# Minibinder interface with the flagellar secretion chaperone FliS

Target, bacterial FliS: MTTMENYAEISKQEKKMENKTVLVKETITDGELTKHEIISRMFNGLVKEIEQLKQILFKDLAVTTESKEIAEKISKIAFTLQTCLDLKSGGQIAENLNWLYRHIRYMSKRIQDNDDMNYVQPAFKIASGLRDTWDAMPEKDKNN

Starting binder, 86 residues: MISIFGDLLEKAINIELDKKVLKYLDALPKDKIKELQEEYDKFFEYIDSLPEEEQKKEQIKFQKKSQKKFYEIVEEVKEEIEEEEN

A model of the two together, with the target as the first chain:
């Protein structure tokens, strides 16, 4: 039996859709972006989410309900990227990305389950390093 | 920086699937996604116990199965949102 409480919960979910994550906003743009630009935006979005988490943890100097919610969002993003990898075609690079996404999910789990923020900076350094490496590559070499 | 790295990275990332899934990320049901995450984590514990040569085959097979389940969840959410917008 469906109740008005179920409809209220659905309506709350619709309101949250208006506040899409930074990663989602940067990757949904219409137009004919090159593969290099799309990948750059994906990495930038992931890095920005982790940076937001860092800023809140630095402000609070503690793990709080707010930082746990952000960590859970980051974990969902990382799981999405991990699940969508092409492990067959991507070879060692796909395995390396798989490891990165597992590491980010582990960082989130440490925050959510153990109030342990020590893994955030390492995760940020690895993700931002990947973003920087990708952005430094000439787009000409990636047209194919 | 190596152009081979860039080519392999573009093959590893399924851009069209990522774009499709990320569009609906905030609407994905937490309980179903948590179940998939736990299934994935249990699989990695299992795969660590296998000989290395079997690990790659089992990882690829599991990944495709997990992707299919995840995509089905995304399609349900997509249909619900599109019906509400119409």
């Amino acid at each position: 039996m469906t109740t008005m409480e179920n409809y209220a919960e659905i309506s709350k979910q619709e309101k949250k859709m208006e506040n899409k994550t930074v990663l989602v906003k940067e990757t949904i743009t219409d137009g004919e972006l090159t593969k290099h630009e799309i990948i750059s935006r994906m990495f930038n979005g992931l890095v920005k989410e982790i940076e937001q988490l860092k800023q809140i943890l630095f402000k609070d100097l503690a793990v709080t309900t707010e930082s746990k919610e952000i960590a859970e969002k980051i974990s969902k993003i990382a799981f999405t990227l991990q699940t969508c990898l092409d492990l067959k075609s991507g070879g060692q690079i796909a395995e390396n990305l798989n490891w990165l996404y597992r590491h980010i999910r582990y960082m989130s789990k440490r925050i959510q389950d153990n109030d342990d923020m020590n893994y955030v900076q390492p995760a940020f350094k690895i993700a931002s390093g990947l973003r920087d490496t990708w952005d430094a590559m000439p787009e000409k070499d990636k047209n194919n | 920086m190596i152009s081979i790295f860039g080519d392999l990275l573009e093959k590893a990332i399924n851009i069209e699937l990522d774009k499709k899934v990320l569009k609906y990320l905030d609407a994905l049901p937490k309980d179903k996604i948590k179940e998939l995450q736990e299934e994935y984590d249990k699989f990695f514990e299992y795969i660590d116990s296998l000989p290395e040569e079997e690990q790659k085959k089992e990882q690829i097979k599991f990944q495709k199965k997990s992707q299919k389940k995840f995509y089905e969840i995304v399609e349900e959410v997509k249909e619900e949102i599109e019906e509400e917008e119409n």

In the starting design, binder helix 1 and the following loop covered a hydrophobic patch around target I39, F43, I93 and W134. Helix 2 ran past target C84 toward K76, helix 3 lay against target F79, R102 and R105, and helix 4 hydrogen-bonded to the target backbone at Q82, T83 and L85.

All structures and binding outcomes here were computed predictions, not measurements. Each variant was made from the current lead, the best design up to that point, and compared with it. Mutations always refer to the binder.

## Target I38 and the K76–L87 stretch

Affinity annotation (L22K+Q59P): a large predicted decline from the starting design, which remained the current lead. Binder L22 had no steady contact, whereas the lysine reached target I38 and brought its positive charge near target R41. The proline largely gave up the contact with target L87. Charge repulsion and a proline inside helix 4 were both plausible causes.

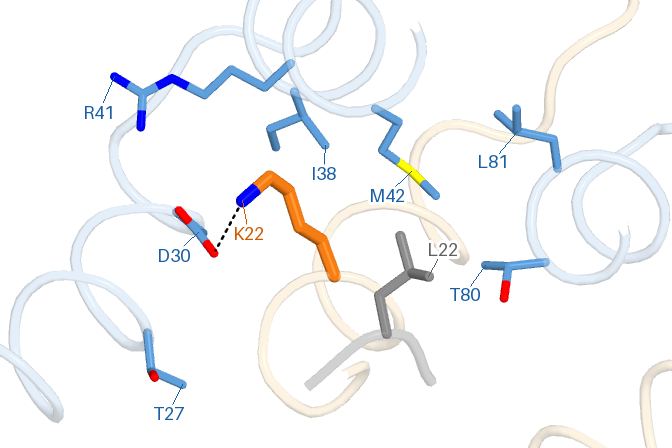
L22K, with the old side chain in gray, the new one in orange and target residues including I38, R41 and M42 in blue. Dashes in these pictures mark polar contacts in a single prediction; the text follows the consensus of the predictions, so the two can differ.

The modelled grip of the L25E+F44W variant loosened sharply. Binder L25 had rested against target K76 and made a backbone hydrogen bond to it, but the glutamate only grazed that area despite its complementary charge. The tryptophan added target N98 to the existing R102 contact, and the binder shifted. Lost nonpolar packing at position 25 may have been the greater cost.

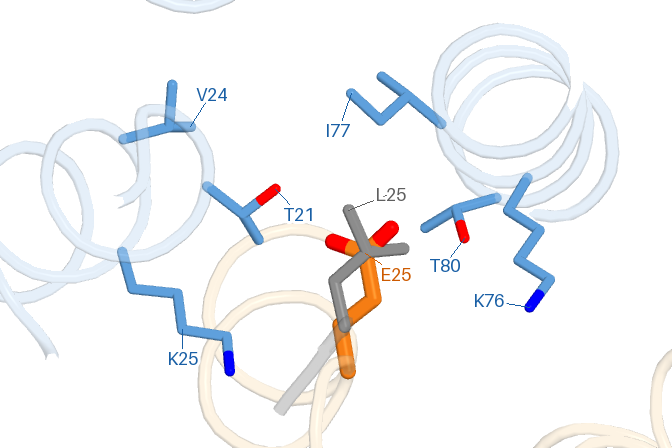
L25E beside target K25, K76 and I77.

Curator note: with D26N+F70M in place, the binder was predicted to bind worse. Position 26 exchanged a marginal contact with target K76 for packing against target K20. The methionine covered target T80 and T83 as the phenylalanine had, so these contacts did not explain the decline.

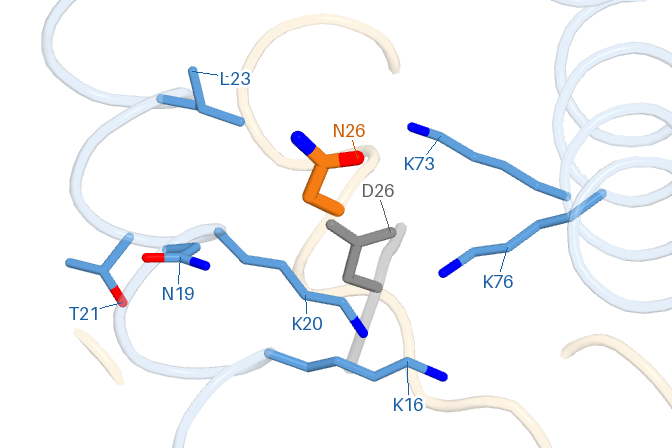
D26N near target K20, L23 and K76.

Affinity annotation (Y40S+Q63R): no clear predicted departure from the current lead, which was retained. The serine lost most of the tyrosine's contact with target F79 and Q82. The arginine kept the hydrogen bond to the target backbone at Q82, dropped those at T83 and L85, and bonded to target N98. Gains and losses may have cancelled.

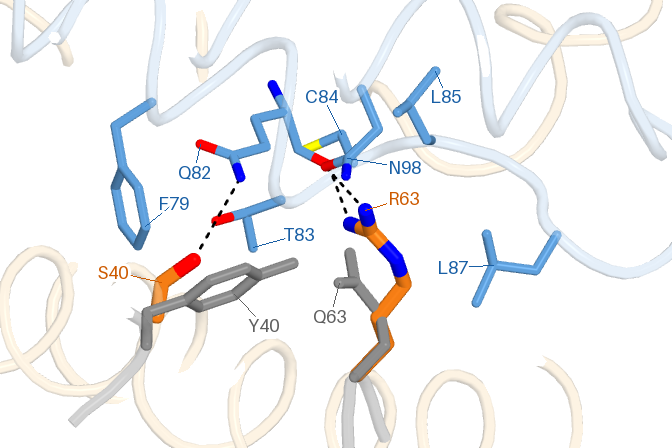
Q63R and Y40S around target F79, Q82, L85 and N98.

## Binder helix 3 and its surroundings

The predicted grip of the D41Y+E84Q variant weakened greatly. Binder D41 had formed a salt bridge with target R105, while the uncharged tyrosine leaned on target K109 instead. Binder position 84 made no steady contact in either form, leaving the lost charge pair as the likelier cause.

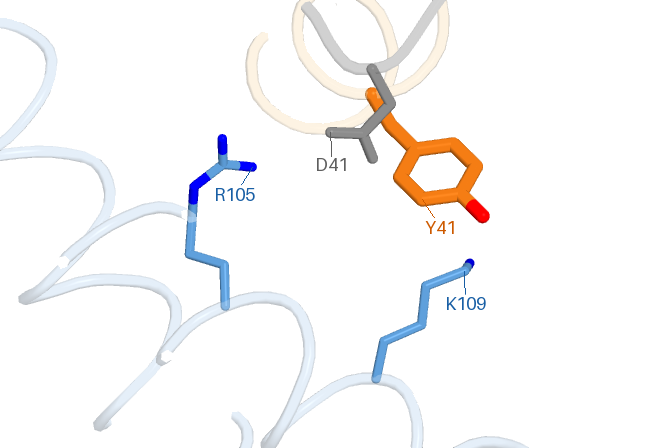
D41Y with target R105 and K109.

Curator note: with E10W+L22I+D41L in place, the binder was expected to bind far worse. Binder E10 had touched target W134, while binder L22 had no regular partner. The variant could not be placed reliably, so its contacts were unknown, although a leucine at 41 could not have kept the salt bridge to target R105.

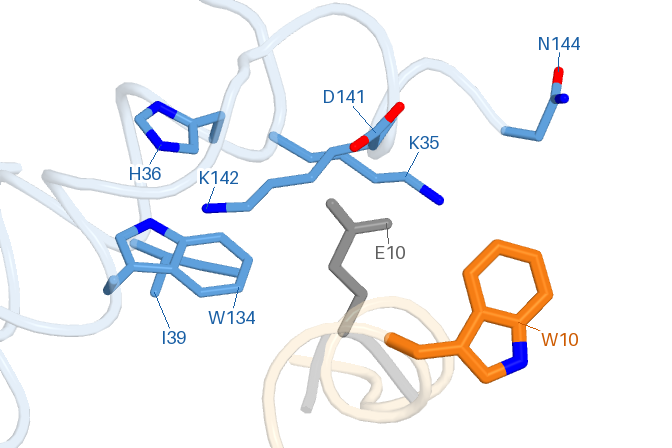
E10W, with the variant laid onto the earlier design's pose, near target K35, I39 and W134.

Affinity annotation (L28V+L36V): a steep predicted decline from the current lead. Binder L36 had sat against target F79, and binder L28 had only brushed target K76. Again no dependable pose emerged. Valine is shorter than leucine and less suited to helices, so helix 3 may have been unsettled.

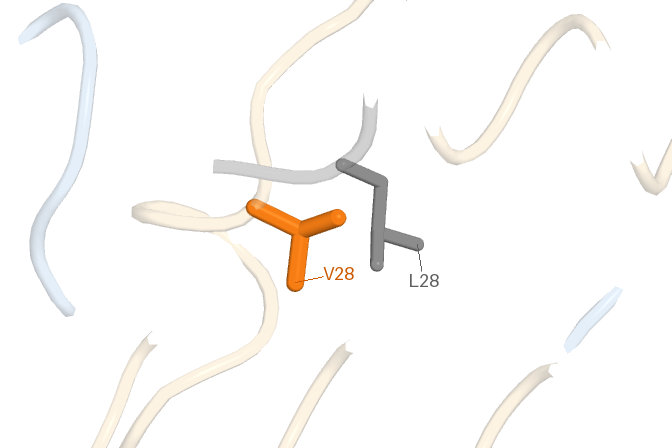
L28V, with no target residue close enough to be drawn.

## The hydrophobic patch and target K76–T83

The modelled grip of the L8F+L25F variant tightened, and it became the current lead. Binder L8 had contacted only target I93, whereas the phenylalanine also reached target F43, L97 and W134. Binder F25 kept the packing and backbone hydrogen bond with target K76 and added target T21, L23 and I77. Both rings appeared to cover nonpolar surface beyond leucine's reach, though their contributions were not separated.

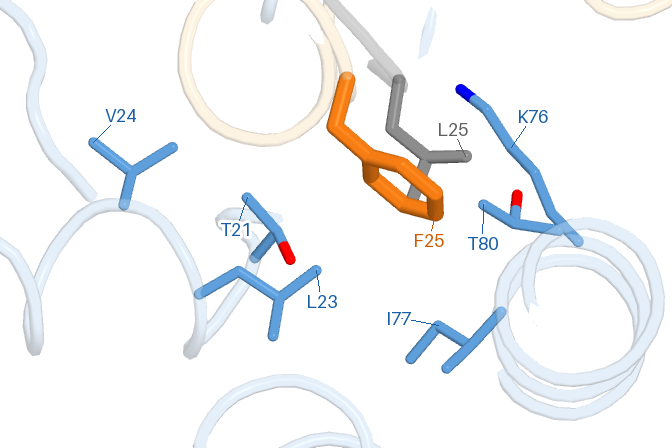
L25F among target T21, L23, K76 and I77.

Curator note: with K19R+I81V in place, the binder was predicted to bind worse. The arginine settled against target D30, G31 and I38, an area the lysine had only skimmed, and binder position 81 remained without a steady partner. Helix 4 lost contacts with target T83, C84 and L87, which may have outweighed the gain.

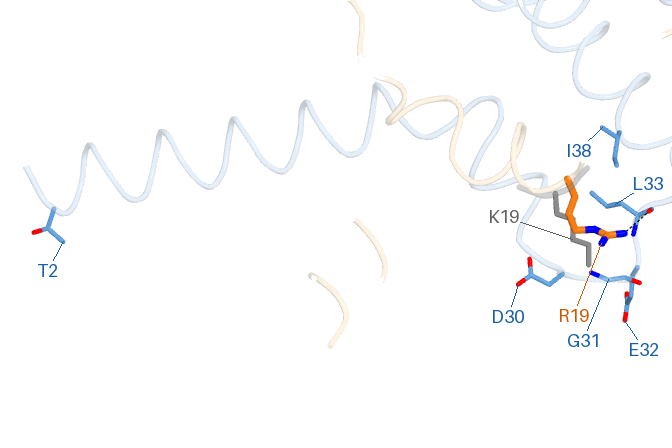
K19R near target D30, G31 and I38.

Affinity annotation (K30N+F70L+E83A): a predicted improvement, carried forward as the current lead. Binder K30 had scarcely met target E72, whereas the asparagine hydrogen-bonded to target K76. Binder L70 kept target T80 and T83 but released C84, and binder position 83 made no steady contact before or after. The pose shifted, bringing binder L9 onto target F43 and I93. A neutral partner for target K76 may have helped, but no mutation was tested alone.

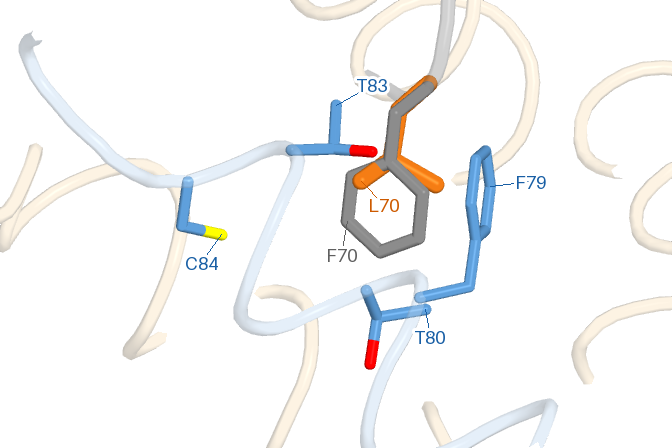
F70L beside target F79, T80, T83 and C84.

The predicted grip of the F5L+F8L variant loosened. Binder F5 had lain against target I93, L130 and T133, and the leucine made only faint contact there. Position 8, by then packed against target I93 alone, kept that contact. New hydrogen bonds elsewhere apparently did not make up for thinner coverage of the patch.

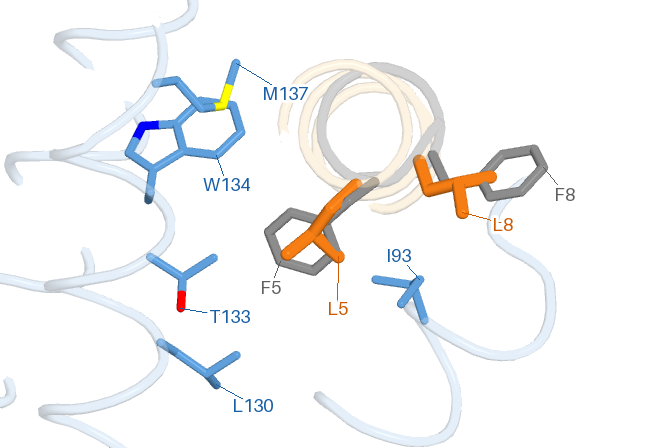
F5L and F8L facing target I93, L130, T133 and W134.

Curator note: with L9Y+F25H+Y40W in place, the binder was expected to bind worse. Binder L9 had nestled among target F43, I93, L97 and W134, but the tyrosine lay against target M137 and D141. The histidine added hydrogen bonds to target K76 and T80, and the tryptophan added contact with target T83. The pose shifted, and binder A12 lost its backbone bond to target D86. Displacement of helix 1 probably outweighed the additions.

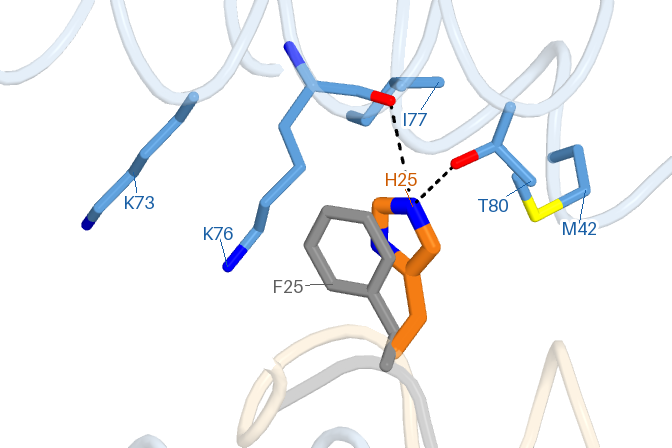
F25H next to target K76, I77 and T80.

Affinity annotation (K19N+L70Q): a large predicted decline from the current lead. The asparagine kept little of the lysine's contact with target I38. The glutamine traded packing against target T80 and T83 for a hydrogen bond to T83, and in the shifted pose binder L9 left target F43 and I93. A polar amide may have been a poor cover for the threonine methyl groups.

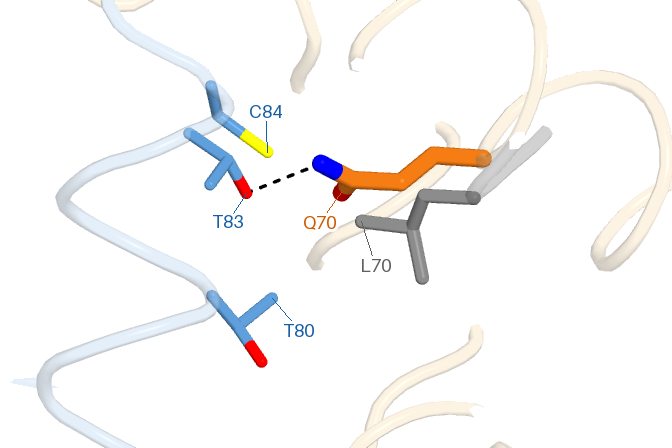
L70Q with target T80, T83 and C84.

## Target N98 and binder helices 1 and 2

The modelled grip of the Y40M+F44Y variant tightened, making it the current lead. The methionine preserved the packing against target F79 and Q82. Binder Y44 stayed on target R102 and gained a hydrogen bond to target N98. Adding a hydroxyl while keeping the ring was a plausible source of the gain, although the methionine may have contributed.

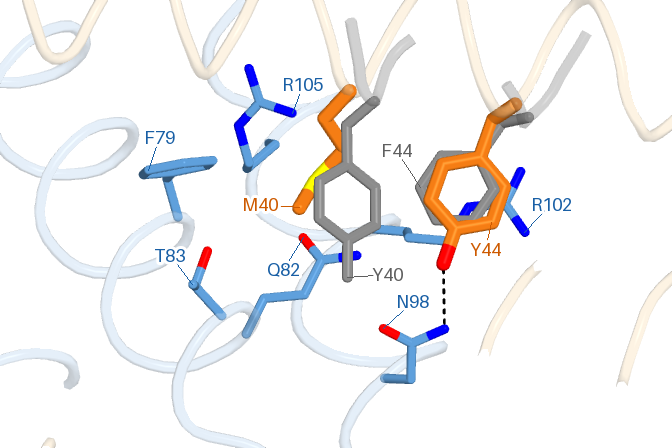
Y40M and F44Y along target F79, Q82, N98 and R102.

Curator note: with F5Y+K11R in place, predicted binding was about the same, and the current lead stood. The tyrosine kept target M137 but lost target I93 and T133. Binder position 11, previously in marginal contact, hydrogen-bonded to the target backbone at S89 and G90, perhaps offsetting that loss.

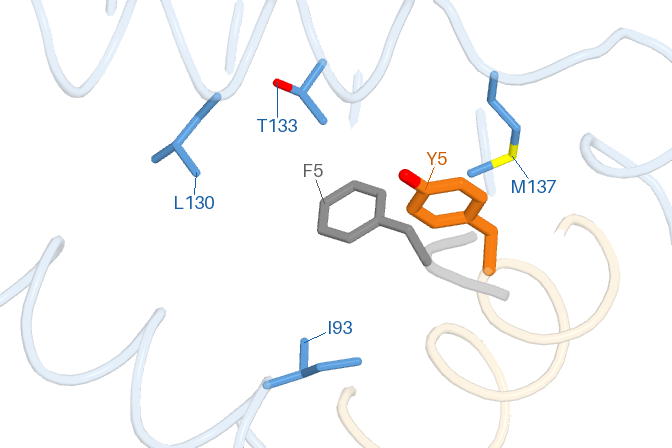
F5Y near target I93, T133 and M137.

Affinity annotation (S3M+A12G): a predicted decline from the current lead. Position 3 went from glancing contacts to no steady ones. Binder A12 had fitted against target I93 and A94 and shared a backbone hydrogen bond with target D86, and these interactions disappeared as the pose shifted. Glycine, flexible and lacking the methyl group, may have loosened the end of helix 1.

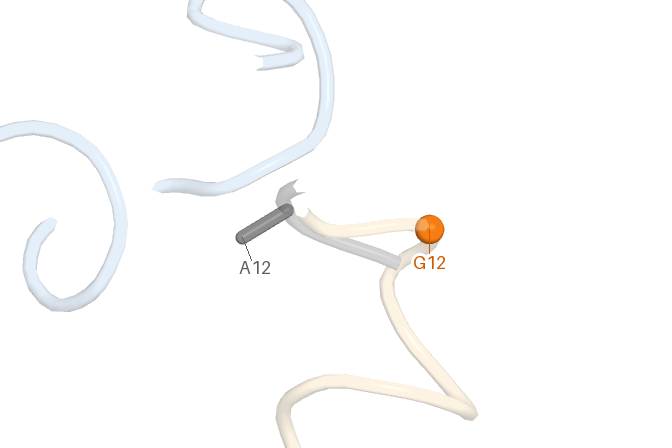
A12G, with the old binder laid onto the new pose and no target residue near enough to be drawn.

The predicted grip of the I13V+K19R variant neither tightened nor loosened, and the mutations were not kept. The smaller valine lost the isoleucine's packing against target I39 and M42. The arginine stayed on target I38 and bonded to the backbone of target L33, possibly in compensation.

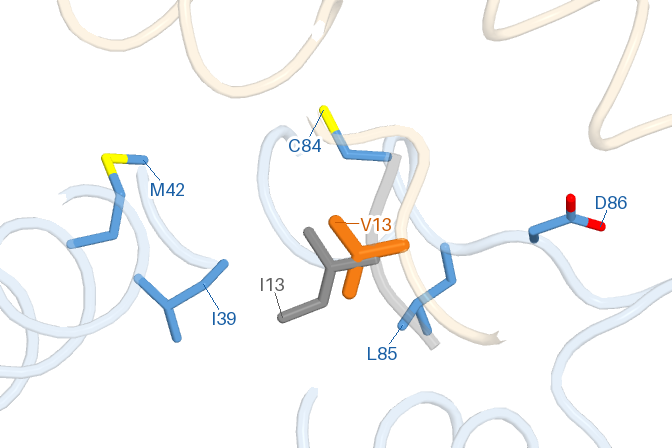
I13V among target I39, M42, C84 and D86.

Curator note: with A12G+D18L+K19R in place, the binder was expected to bind about the same, so the current lead was unchanged. The glycine again lost target I93 and A94 but, in this shifted pose, kept the bond to target D86. The leucine added target I38 to the aspartate's contacts with target M42 and C84, and the arginine again bonded to target L33. Glycine thus seemed tolerable when the backbone bond survived and nearby contacts grew.

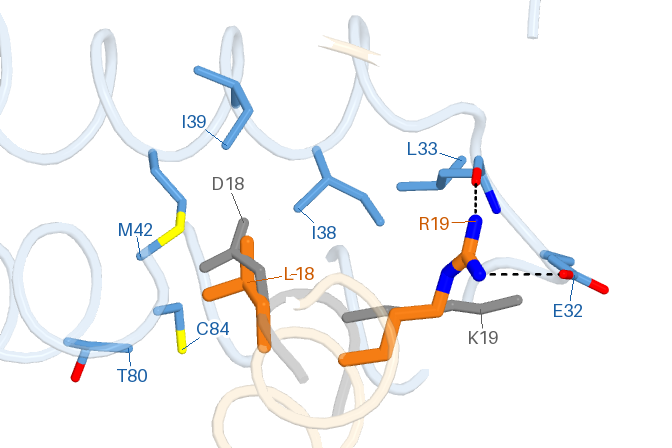
D18L and K19R beside target L33, I38, M42 and C84.

## The whole interface

The best design carried L8F+L25F+K30N+Y40M+F44Y+F70L+E83A and was predicted to bind far better than the start.

Its sequence: MISIFGDFLEKAINIELDKKVLKYFDALPNDKIKELQEEMDKFYEYIDSLPEEEQKKEQIKFQKKSQKKLYEIVEEVKEEIEAEEN

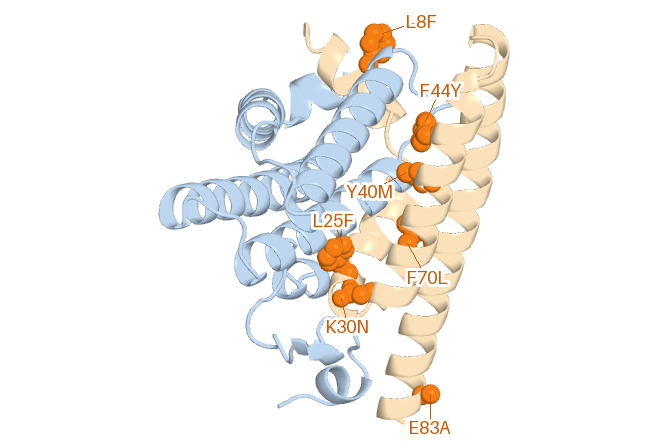
The whole final complex, with the target in pale blue, the binder in pale orange and side chains that differ from the start as orange spheres.

The predictions favored hydrophobic coverage of the patch around target F43, I93 and W134, supplied by binder F5, F8 and L9, with binder A12 holding a backbone bond to target D86. Near target K76 and I77, they favored a nonpolar ring at binder position 25 and a neutral hydrogen-bonding side chain at 30. Target F79, T80 and T83 suited the nonpolar binder residues L36, M40 and L70.

The favored polar contacts joined binder D41 to target R105, binder Y44 to target N98, and binder Q63 and Q67 to the target backbone around T83 and L85.

Because mutations always came in groups, preferences at single positions remained inferences. With that limit, the predictions argued against proline in binder helix 4, valines at 28 and 36, lysine at 22 near target R41, loss of the acid at 41, leucines in place of the helix 1 rings, and more polar side chains at 9, 25 or 70, even where these offered new hydrogen bonds.